# Nanobody variants against a TonB C-terminal domain-containing protein

Target, a TonB C-terminal domain-containing protein from Pseudomonadota: MNNPAPDYPRLSKRLREEGVVVLELVVHKDGSVSQVEVQRSSGYPRLDKAALAAVRNWRYVPATRNGEAIDYRYRQPIEFSLTRAQQ

Starting nanobody, numbered sequentially along the chain: EVQLLESGGGLVQAGDSLRLSCAASGRTSGLFLTGWFRQAPGKEREFVAAIERIDDSTYYADSVKGRFTISRDNAKNTVYLQMNSLKPEDTAIYYCAAGWPVPVGGDFPPGAFAYWGQGTQVTVSS

A model of the two together, with the target as the first chain:
Amino acid sequence: MNNPAPDYPRLSKRLREEGVVVLELVVHKDGSVSQVEVQRSSGYPRLDKAALAAVRNWRYVPATRNGEAIDYRYRQPIEFSLTRAQQ
Amino acid sequence: EVQLLESGGGLVQAGDSLRLSCAASGRTSGLFLTGWFRQAPGKEREFVAAIERIDDSTYYADSVKGRFTISRDNAKNTVYLQMNSLKPEDTAIYYCAAGWPVPVGGDFPPGAFAYWGQGTQVTVSS
């Protein structure tokens, strides 16, 4: 299960835009995601859009109830940091 | 694959303190929430405390607020549970649990966590 980080937008790097976007999403029984929406903006629409584009293709271990997989709602923070991105 | 290893459990007297540790190894970059559950004999597993990686937001069950403190050391991939003023009703197996995204709402059901440790026993005698 490998969920690649969003592509850091080139213009955002040039303008030194950084922040955390918090997404809200549903993880389905099969581990896929849907209903991906920005719950808290990073303050930069370009970063928010990059996070949405990446997370739509992510996969998760689904939640269970009494041993059976269920749909469940989560929030997913995504960090854009020029210092951490270099490492 | 993520592995969680608890340590620090033991037998103590009421009023004592213990510190539990949960060391994470493997592919830990996707872990955004780490916490503790406990299970007393004959009872269901219940939430104790959790901490978020991004901003260190903490959450506590009402029964432990003011007595237990969760913290983390990012450099060691380790989460700690400092348990003060222990009571006999705190006797349980304590499990470390971790999840990829953070469950929405005020509840932390066990089924919403993807990874679990083997547990460490805490026994508080009166």

All structures and binding outcomes here are computed predictions, and none comes from an experiment.

## Trp100Lys

Trp100, in the binder's CDR3, packs against target Tyr60. If you make Trp100Lys, predicted binding stays about where it is, so the starting design remains the current lead.

The lysine only grazes target Arg75, Gln76 and Pro77. Elsewhere, binder Pro103 reaches target Tyr72, and binder Arg53 forms a salt bridge with target Glu79 but also nears the like-charged Arg84. Either the tryptophan contributes little or these shifts offset its loss.

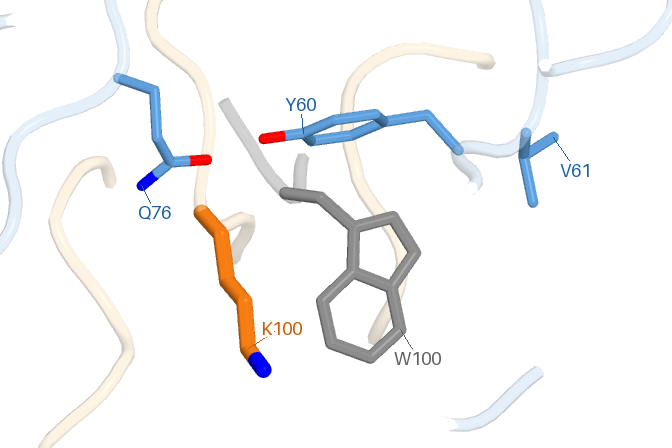
Trp100Lys near target Tyr60, Val61 and Gln76, with the old side chain gray, the new one orange and target residues blue. Only one of the repeated predictions is pictured each time, with dashes for its possible hydrogen bonds; a bond that most other predictions lack is treated as absent in the text.

## Glu52Leu, Trp100Ile and Pro103Phe

In CDR2, Glu52 forms a salt bridge with target Arg75, while in CDR3, Trp100 and Pro103 rest on target Tyr60 and Tyr74. According to the prediction, this variant binds worse than the current lead and is dropped.

No reliable pose emerges. Removing a charge partner or replacing a rigid proline with a bulky ring could each hurt, but the changes cannot be separated.

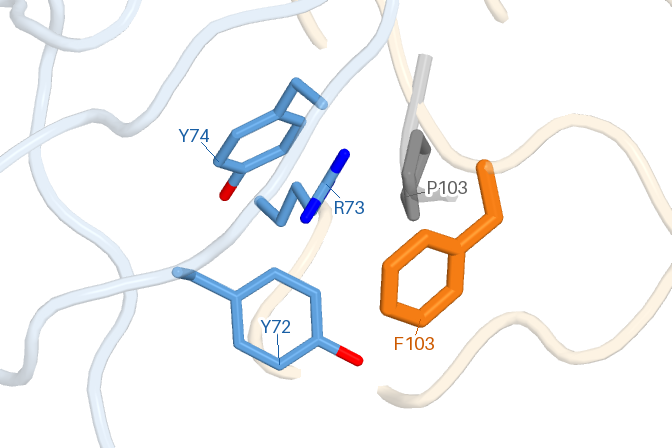
Pro103Phe, laid onto the earlier design's pose, beside target Tyr72, Arg73 and Tyr74.

## Val104Ala and Gly111Asn

In CDR3, Val104 packs on target Glu24, Arg73, Tyr74 and Arg75 and pairs its backbone with Arg73. Gly111 makes a backbone hydrogen bond with target Thr64. Val104Ala with Gly111Asn: a worse predicted binder, not kept.

The complex is too uncertain to read contacts from. Alanine offers less packing surface than valine, and asparagine may crowd a spot that suits glycine.

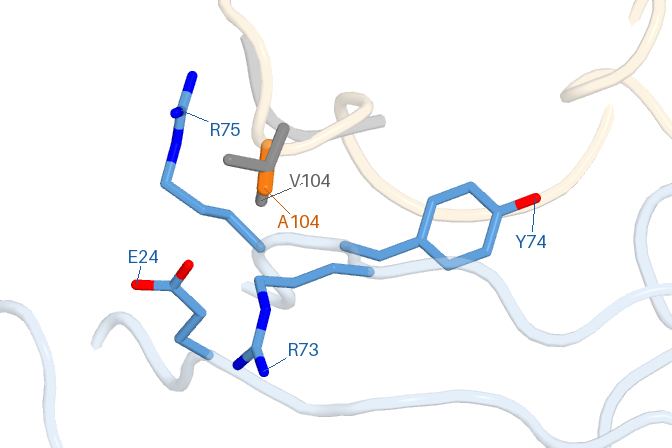
Val104Ala beside target Glu24, Arg73, Tyr74 and Arg75.

## Pro103Glu and Ala112Lys

Pro103 lies on target Tyr74. Ala112, also in CDR3, packs on target Tyr72 and Tyr74 and hydrogen-bonds to Tyr74 through its backbone. With both changes included, the binder is expected to underperform the current lead, which stays.

Again there is no dependable pose. Charged side chains plausibly fit poorly against this aromatic patch, where they would have to shed water.

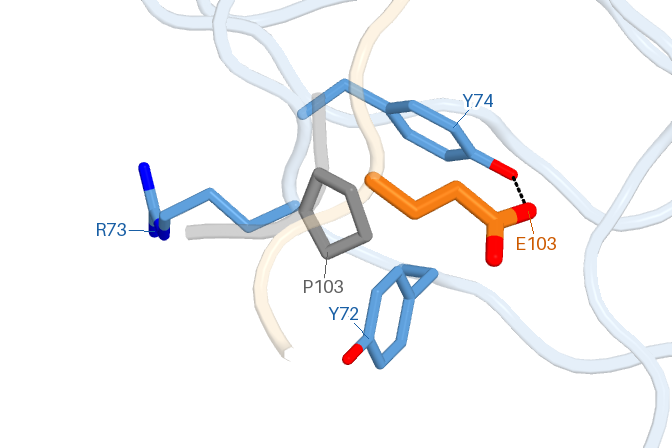
Pro103Glu beside target Tyr72, Arg73 and Tyr74.

## Pro109Val

Pro109 in CDR3 packs against target Tyr72. If you swap it for valine, modelled binding stays put, and the change is not carried forward.

Valine keeps that contact, while binder Arg53 pairs with target Glu79 and Pro103 reaches Tyr72. One small nonpolar side chain appears to stand in for another, so the proline ring seems dispensable.

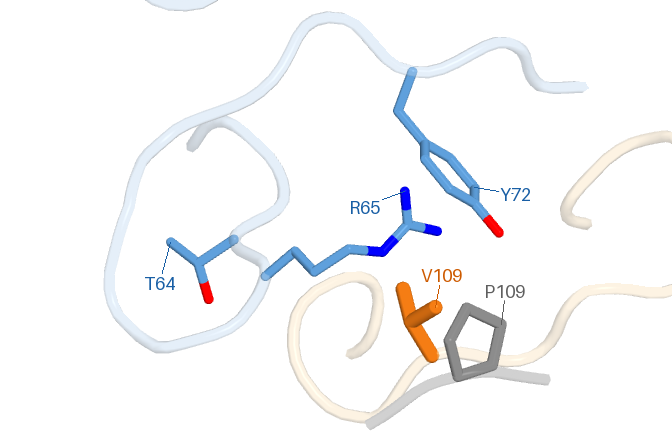
Pro109Val near target Thr64, Arg65 and Tyr72.

## Pro101Gly and Pro109Phe

Pro101 in CDR3 packs on target Tyr60 and Tyr74, and Pro109 on target Tyr72. The variant is predicted to bind better than the current lead and replaces it.

Phe109 spreads across target Ala63, Arg65, Ile70 and Tyr72, whereas Gly101 makes little contact. The backbone of Trp100 gains a hydrogen bond to target Gln76, and the Arg53 salt bridge to target Glu79 forms as the Glu52 bridge to Arg75 is lost. The broad ring likely covers surface that proline and valine cannot reach, though glycine's flexibility may also contribute.

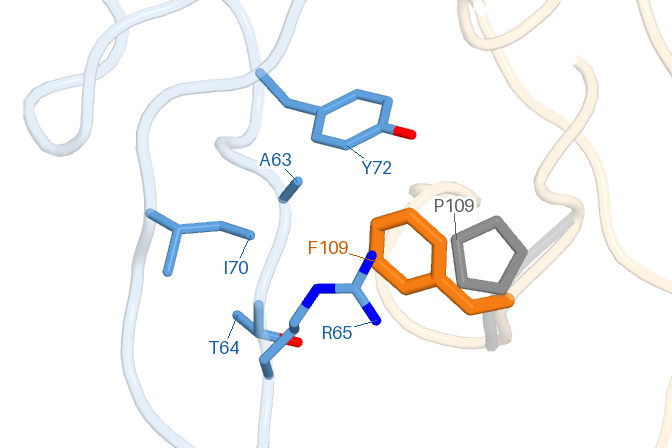
Pro109Phe among target Ala63, Thr64, Arg65, Ile70 and Tyr72.

## Ile54Tyr and Phe109Tyr

Ile54 in CDR2 packs on target Val20 and Pro77, and Phe109 covers target Ala63, Arg65, Ile70 and Tyr72. Ile54Tyr with Phe109Tyr: weaker predicted binding, so neither is kept.

Tyr54 only brushes Val20, and Tyr109 trades its packing for a hydrogen bond to Arg65. The Glu52 salt bridge returns as the Arg53 one goes. Lost nonpolar packing at either position could explain the decline.

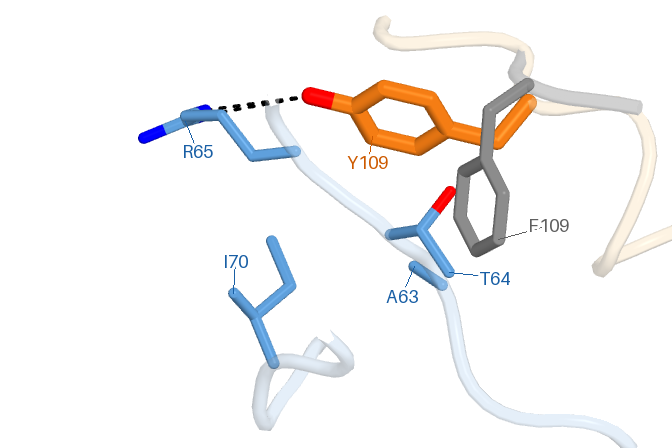
Phe109Tyr near target Ala63, Thr64, Arg65 and Ile70, with the old binder laid onto the new pose.

## Gly30Ser, Trp100Met and Ala112Leu

Gly30 in CDR1 skims target Gln76. Trp100 packs on target Met1 and Tyr60, with a backbone hydrogen bond to Gln76, and Ala112 packs on and hydrogen-bonds to target Tyr74. With these changes included, the binder is predicted to outbind the current lead by a wide margin, and all are carried forward.

Met100 lies against target Trp58 and Tyr60, Leu112 packs on target Tyr72, and both keep their backbone bonds. Ser30 makes no lasting contact. Binder Glu52 regains target Arg75, while Asp107 loses a salt bridge to target Arg65. Methionine and leucine may fit the aromatic surfaces better, but no change is isolated.

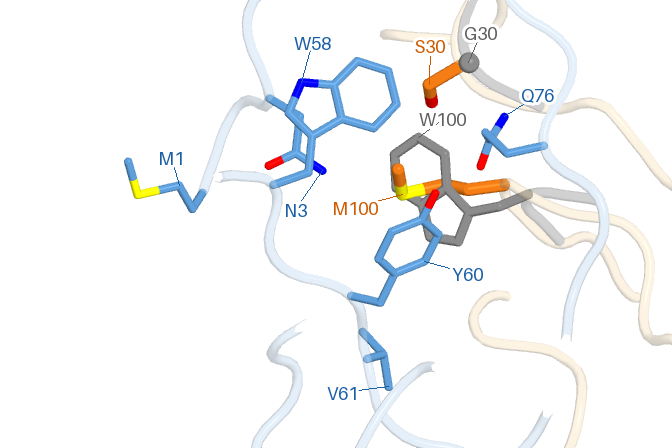
Trp100Met and Gly30Ser, with target Met1, Asn3, Trp58, Tyr60, Val61 and Gln76.

## Phe32Gly, Val104Thr and Leu112Ile

Phe32 in CDR1 packs on target Pro77. Val104 runs along target Arg73 and Tyr74, and Leu112 holds target Tyr72 and Tyr74. If you make these changes, predicted binding drops sharply, and the current lead stays.

Thr104 keeps the backbone pairing and even adds contacts, but Gly32 loses touch with the target. Ile112 loses the backbone bond to Tyr74, and Pro103 slips off that ring. Isoleucine branches close to the backbone and may distort the loop, although the empty space at position 32 could matter too.

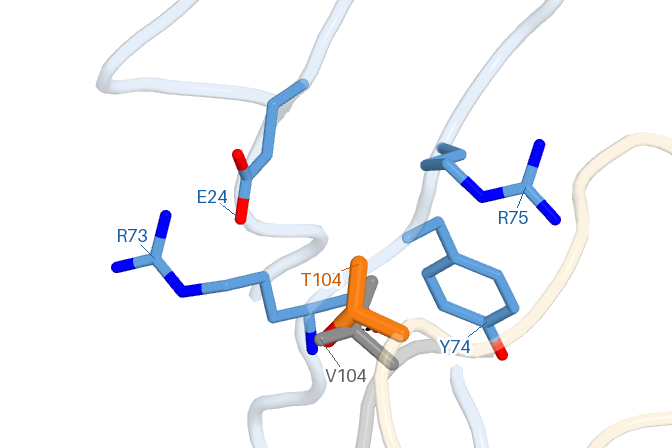
Val104Thr beside target Glu24, Arg73, Tyr74 and Arg75.

## Phe109Leu

In the current lead, Phe109 packs on target Arg65 and Tyr72. According to the prediction, the Phe109Leu variant binds less well, so phenylalanine stays.

Leucine merely grazes target Ala63, Thr64 and Ile70. Binder Pro103 leaves target Tyr72 and Tyr74, and Met100 leaves Trp58, losses that a new Asp107 salt bridge to Arg65 apparently cannot offset. This single change suggests that a flat ring serves better than a branched nonpolar chain and helps seat the rest of CDR3.

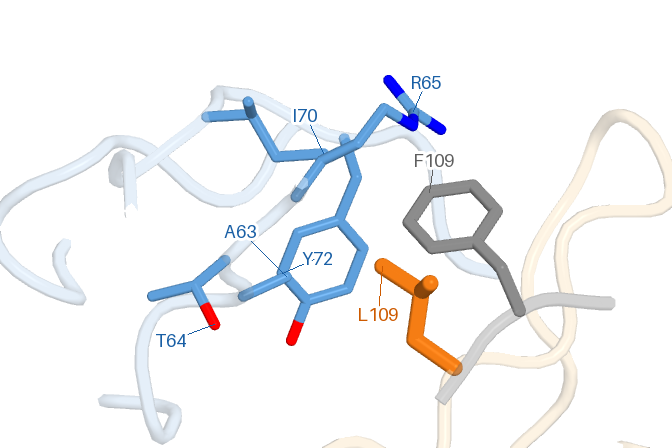
Phe109Leu near target Ala63, Thr64, Arg65, Ile70 and Tyr72.

## Phe32Asp

Phe32 rests on target Pro77. Phe32Asp: a much better predicted binder, which becomes the current lead.

Aspartate keeps the Pro77 contact and adds a hydrogen bond to target Gln76. Binder Arg27 bonds to the backbone of target Met1, while Met100 gives up its own bond to Gln76. The gain belongs to this change alone, probably because a short carboxylate can partner the glutamine's amide as phenylalanine cannot.

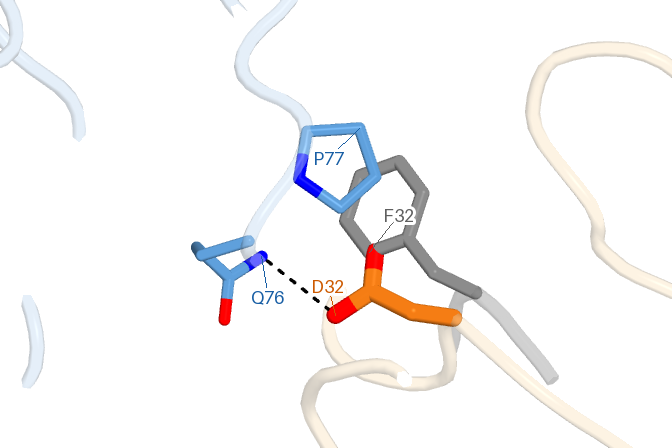
Phe32Asp beside target Gln76 and Pro77.

## Gly101Pro and Leu112Pro

Gly101 lightly touches target Tyr60 and the stretch from Tyr74 to Gln76. Leu112 packs on target Tyr72 and bonds to Tyr74 through its backbone. With both prolines included, the binder is expected to fall far behind the current lead and is dropped.

The pose shifts. Pro101 packs on target Tyr60, Tyr74 and Gln76, and Pro112 on Pro62, Ala63 and Tyr74, but the backbone bond is gone and Met100 leaves Tyr60. Proline has no backbone NH and restricts the loop. It was accommodated at 101 in the starting design, so 112 is the likelier problem.

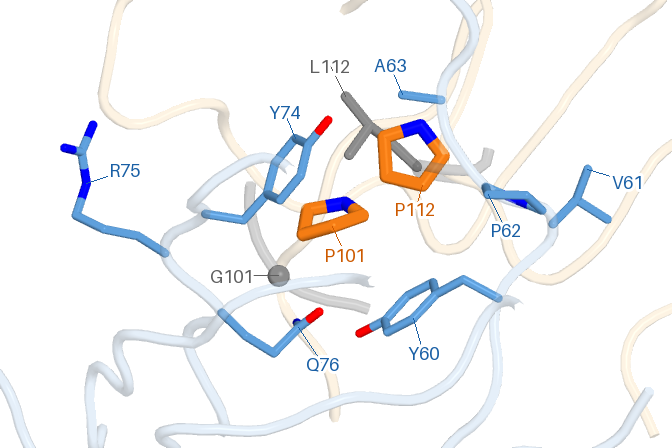
Leu112Pro and Gly101Pro near target Tyr60, Pro62, Ala63, Tyr74 and Gln76, with the old binder laid onto the new pose.

## Met100His and Gly111His

Met100 packs on target Tyr60, and Gly111 pairs its backbone with target Thr64. If you put histidine at both positions, modelled binding goes down steeply, and neither change is kept.

His100 still reaches Tyr60, but His111 loses the Thr64 bond and neighbouring Leu112 loses its bond to target Tyr74. A side chain at 111 may push this stretch out of place, though His100 could share the blame.

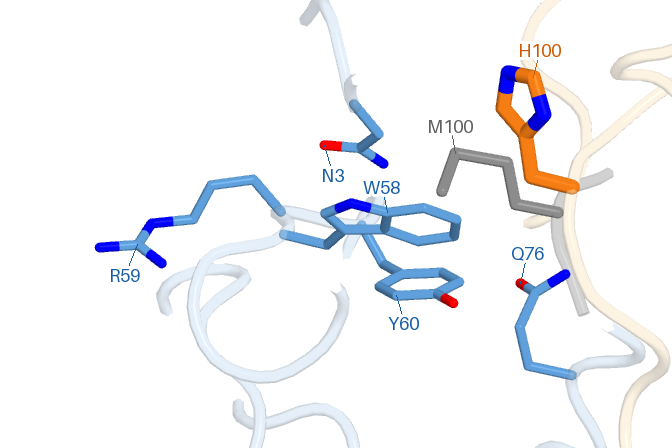
Met100His near target Asn3, Trp58, Arg59, Tyr60 and Gln76.

## Asp32Leu and Leu112Ile

Asp32 hydrogen-bonds to target Gln76 and touches Pro77, while Leu112 holds target Tyr72 and Tyr74. The variant is predicted to bind far worse than the current lead, which stays.

Leu32 packs on Gln76 and Pro77 but its side chain cannot hydrogen-bond. As in the earlier Ile112 variant, the backbone bond to Tyr74 and Pro103's packing on that ring both disappear. Preserved packing at 32 and 112 seems a poor substitute for the lost polar contacts.

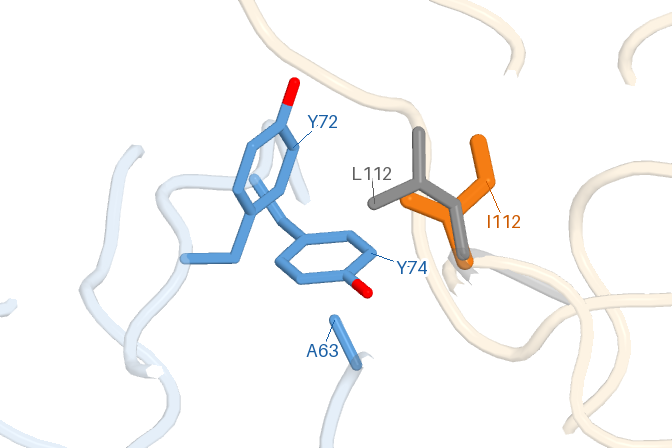
Leu112Ile beside target Ala63, Tyr72 and Tyr74.

## Met100Val, Val104Gln and Gly111Trp

Met100 touches target Tyr60, Val104 lies along target Arg73 to Arg75, and Gly111 pairs with target Thr64. The three changes together: a much worse predicted binder, not carried forward.

Val100 and Gln104 keep their predecessors' contacts. Trp111 packs on target Ala63 and Thr64 and bonds to the Thr64 backbone, but the backbone-to-backbone pairing is lost and Phe109 comes off target Arg65 and Tyr72. The bulky tryptophan may displace that ring.

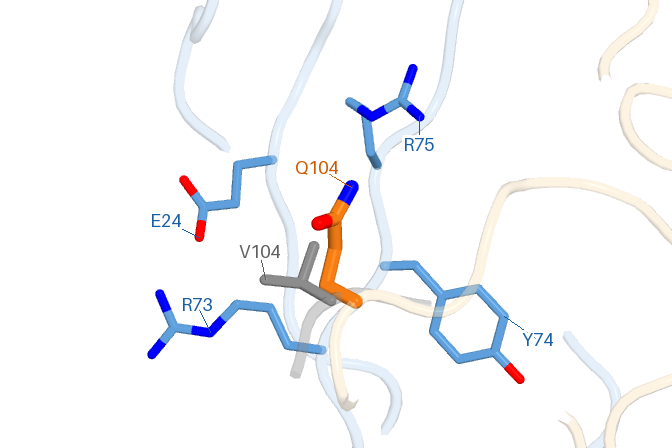
Val104Gln beside target Glu24, Arg73, Tyr74 and Arg75.

## Ile54Phe and Leu112Asn

Ile54 packs on target Val20, Pro77 and Glu79, and Leu112 holds target Tyr72 and Tyr74. With these changes included, the binder is expected to underperform the current lead badly, so both are discarded.

Phe54 moves over to target Val22, Gln39 and Arg75, and Asp32 loses Pro77. Asn112 lets go of both tyrosines. The ring may be too large for the isoleucine's site, and asparagine too polar to replace leucine.

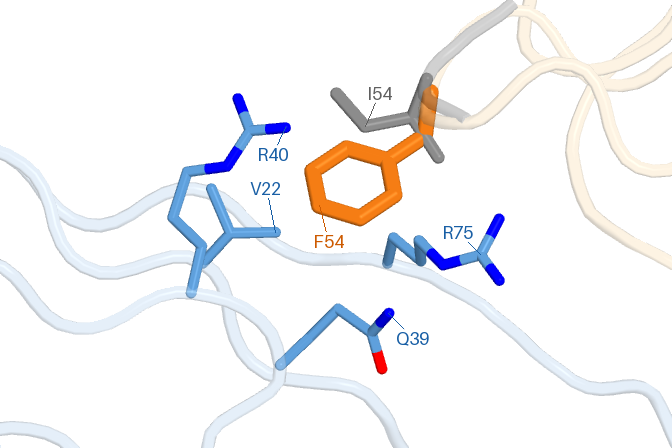
Ile54Phe near target Val22, Gln39, Arg40 and Arg75, with the old binder laid onto the new pose.

## Pro103Leu, Val104Gln and Leu112Ser

Pro103 and Leu112 both engage target Tyr72 and Tyr74, and Val104 pairs with target Arg73. If you make these changes, predicted binding falls a long way, and the current lead stays.

The binder shifts, leaving Leu103 just brushing Tyr74 and both Gln104 and Ser112 without stable contacts. Gln104 held its place in an earlier variant, so this loss of grip probably involves the changes at 103 or 112.

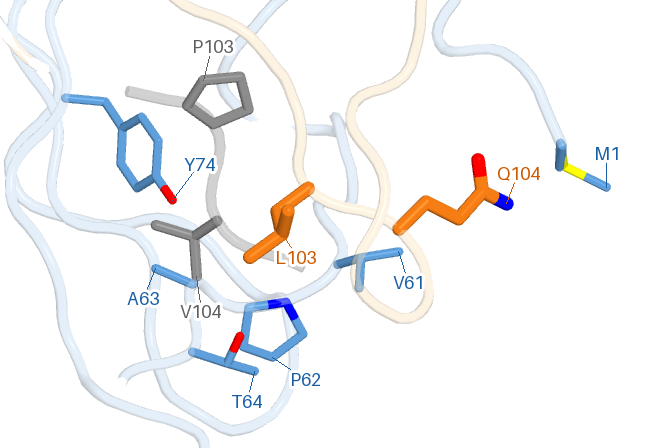
Val104Gln and Pro103Leu near target Val61, Pro62, Ala63, Thr64 and Tyr74, with the old binder laid onto the new pose.

## Tyr59Leu

Binder Tyr59 in CDR2 only grazes target Arg75. According to the prediction, the Tyr59Leu variant binds about as well as the current lead and is not adopted.

Leucine makes no consistent contact, which suggests that this position is peripheral.

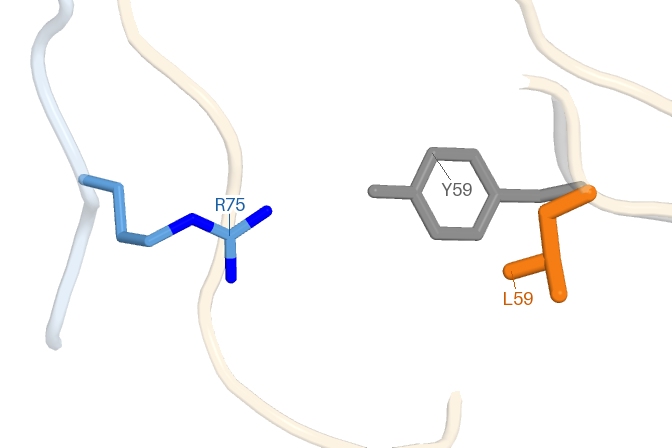
Tyr59Leu near target Arg75.

## The best design and what the target favors

The best design overall carries Gly30Ser, Phe32Asp, Trp100Met, Pro101Gly, Pro109Phe and Ala112Leu. It is predicted to bind far better than the starting nanobody, with a confidently modelled interface.

Final sequence: EVQLLESGGGLVQAGDSLRLSCAASGRTSSLDLTGWFRQAPGKEREFVAAIERIDDSTYYADSVKGRFTISRDNAKNTVYLQMNSLKPEDTAIYYCAAGMGVPVGGDFFPGLFAYWGQGTQVTVSS

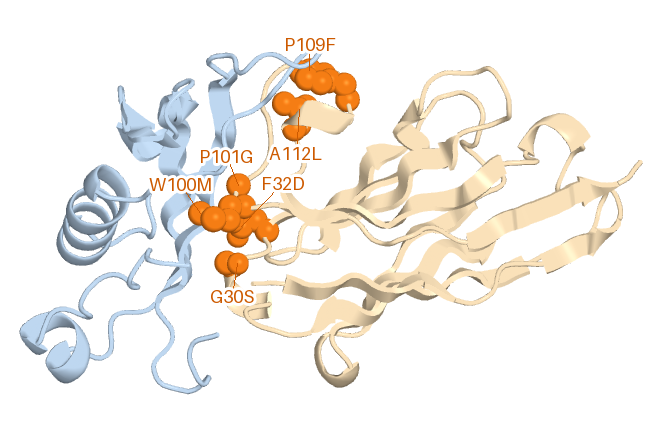
The whole final complex, with the target pale blue, the binder pale orange and side chains that differ from the start as orange spheres.

The predictions favor a CDR3 that lies along the target strand from Tyr72 to Arg75. Binder Val102 and Val104 pair their backbones with target Arg75 and Arg73, Gly111 pairs with Thr64, and the backbone of Leu112 bonds to Tyr74. Nonpolar side chains surround these bonds: Met100 on target Tyr60, Pro103 and Leu112 on Tyr72, Phe109 on Arg65 and Tyr72, and Ala114 on Val61.

Single changes give the clearest preferences: aspartate over phenylalanine at binder position 32, facing target Gln76, and phenylalanine over leucine at 109. Binder Ile54 covers target Val20 and Pro77, Glu52 pairs with Arg75 and Arg27 bonds to the Met1 backbone, while Tyr59 appears to matter little.

The cautions come mostly from combined changes and are less certain. The predictions favor keeping Pro103 and Val104, and avoiding aromatic rings at 54, larger residues in place of Gly111, and isoleucine, proline or polar residues at 112. New contacts do not appear to help when CDR3 loses its backbone bonds or its hold on the target's tyrosines.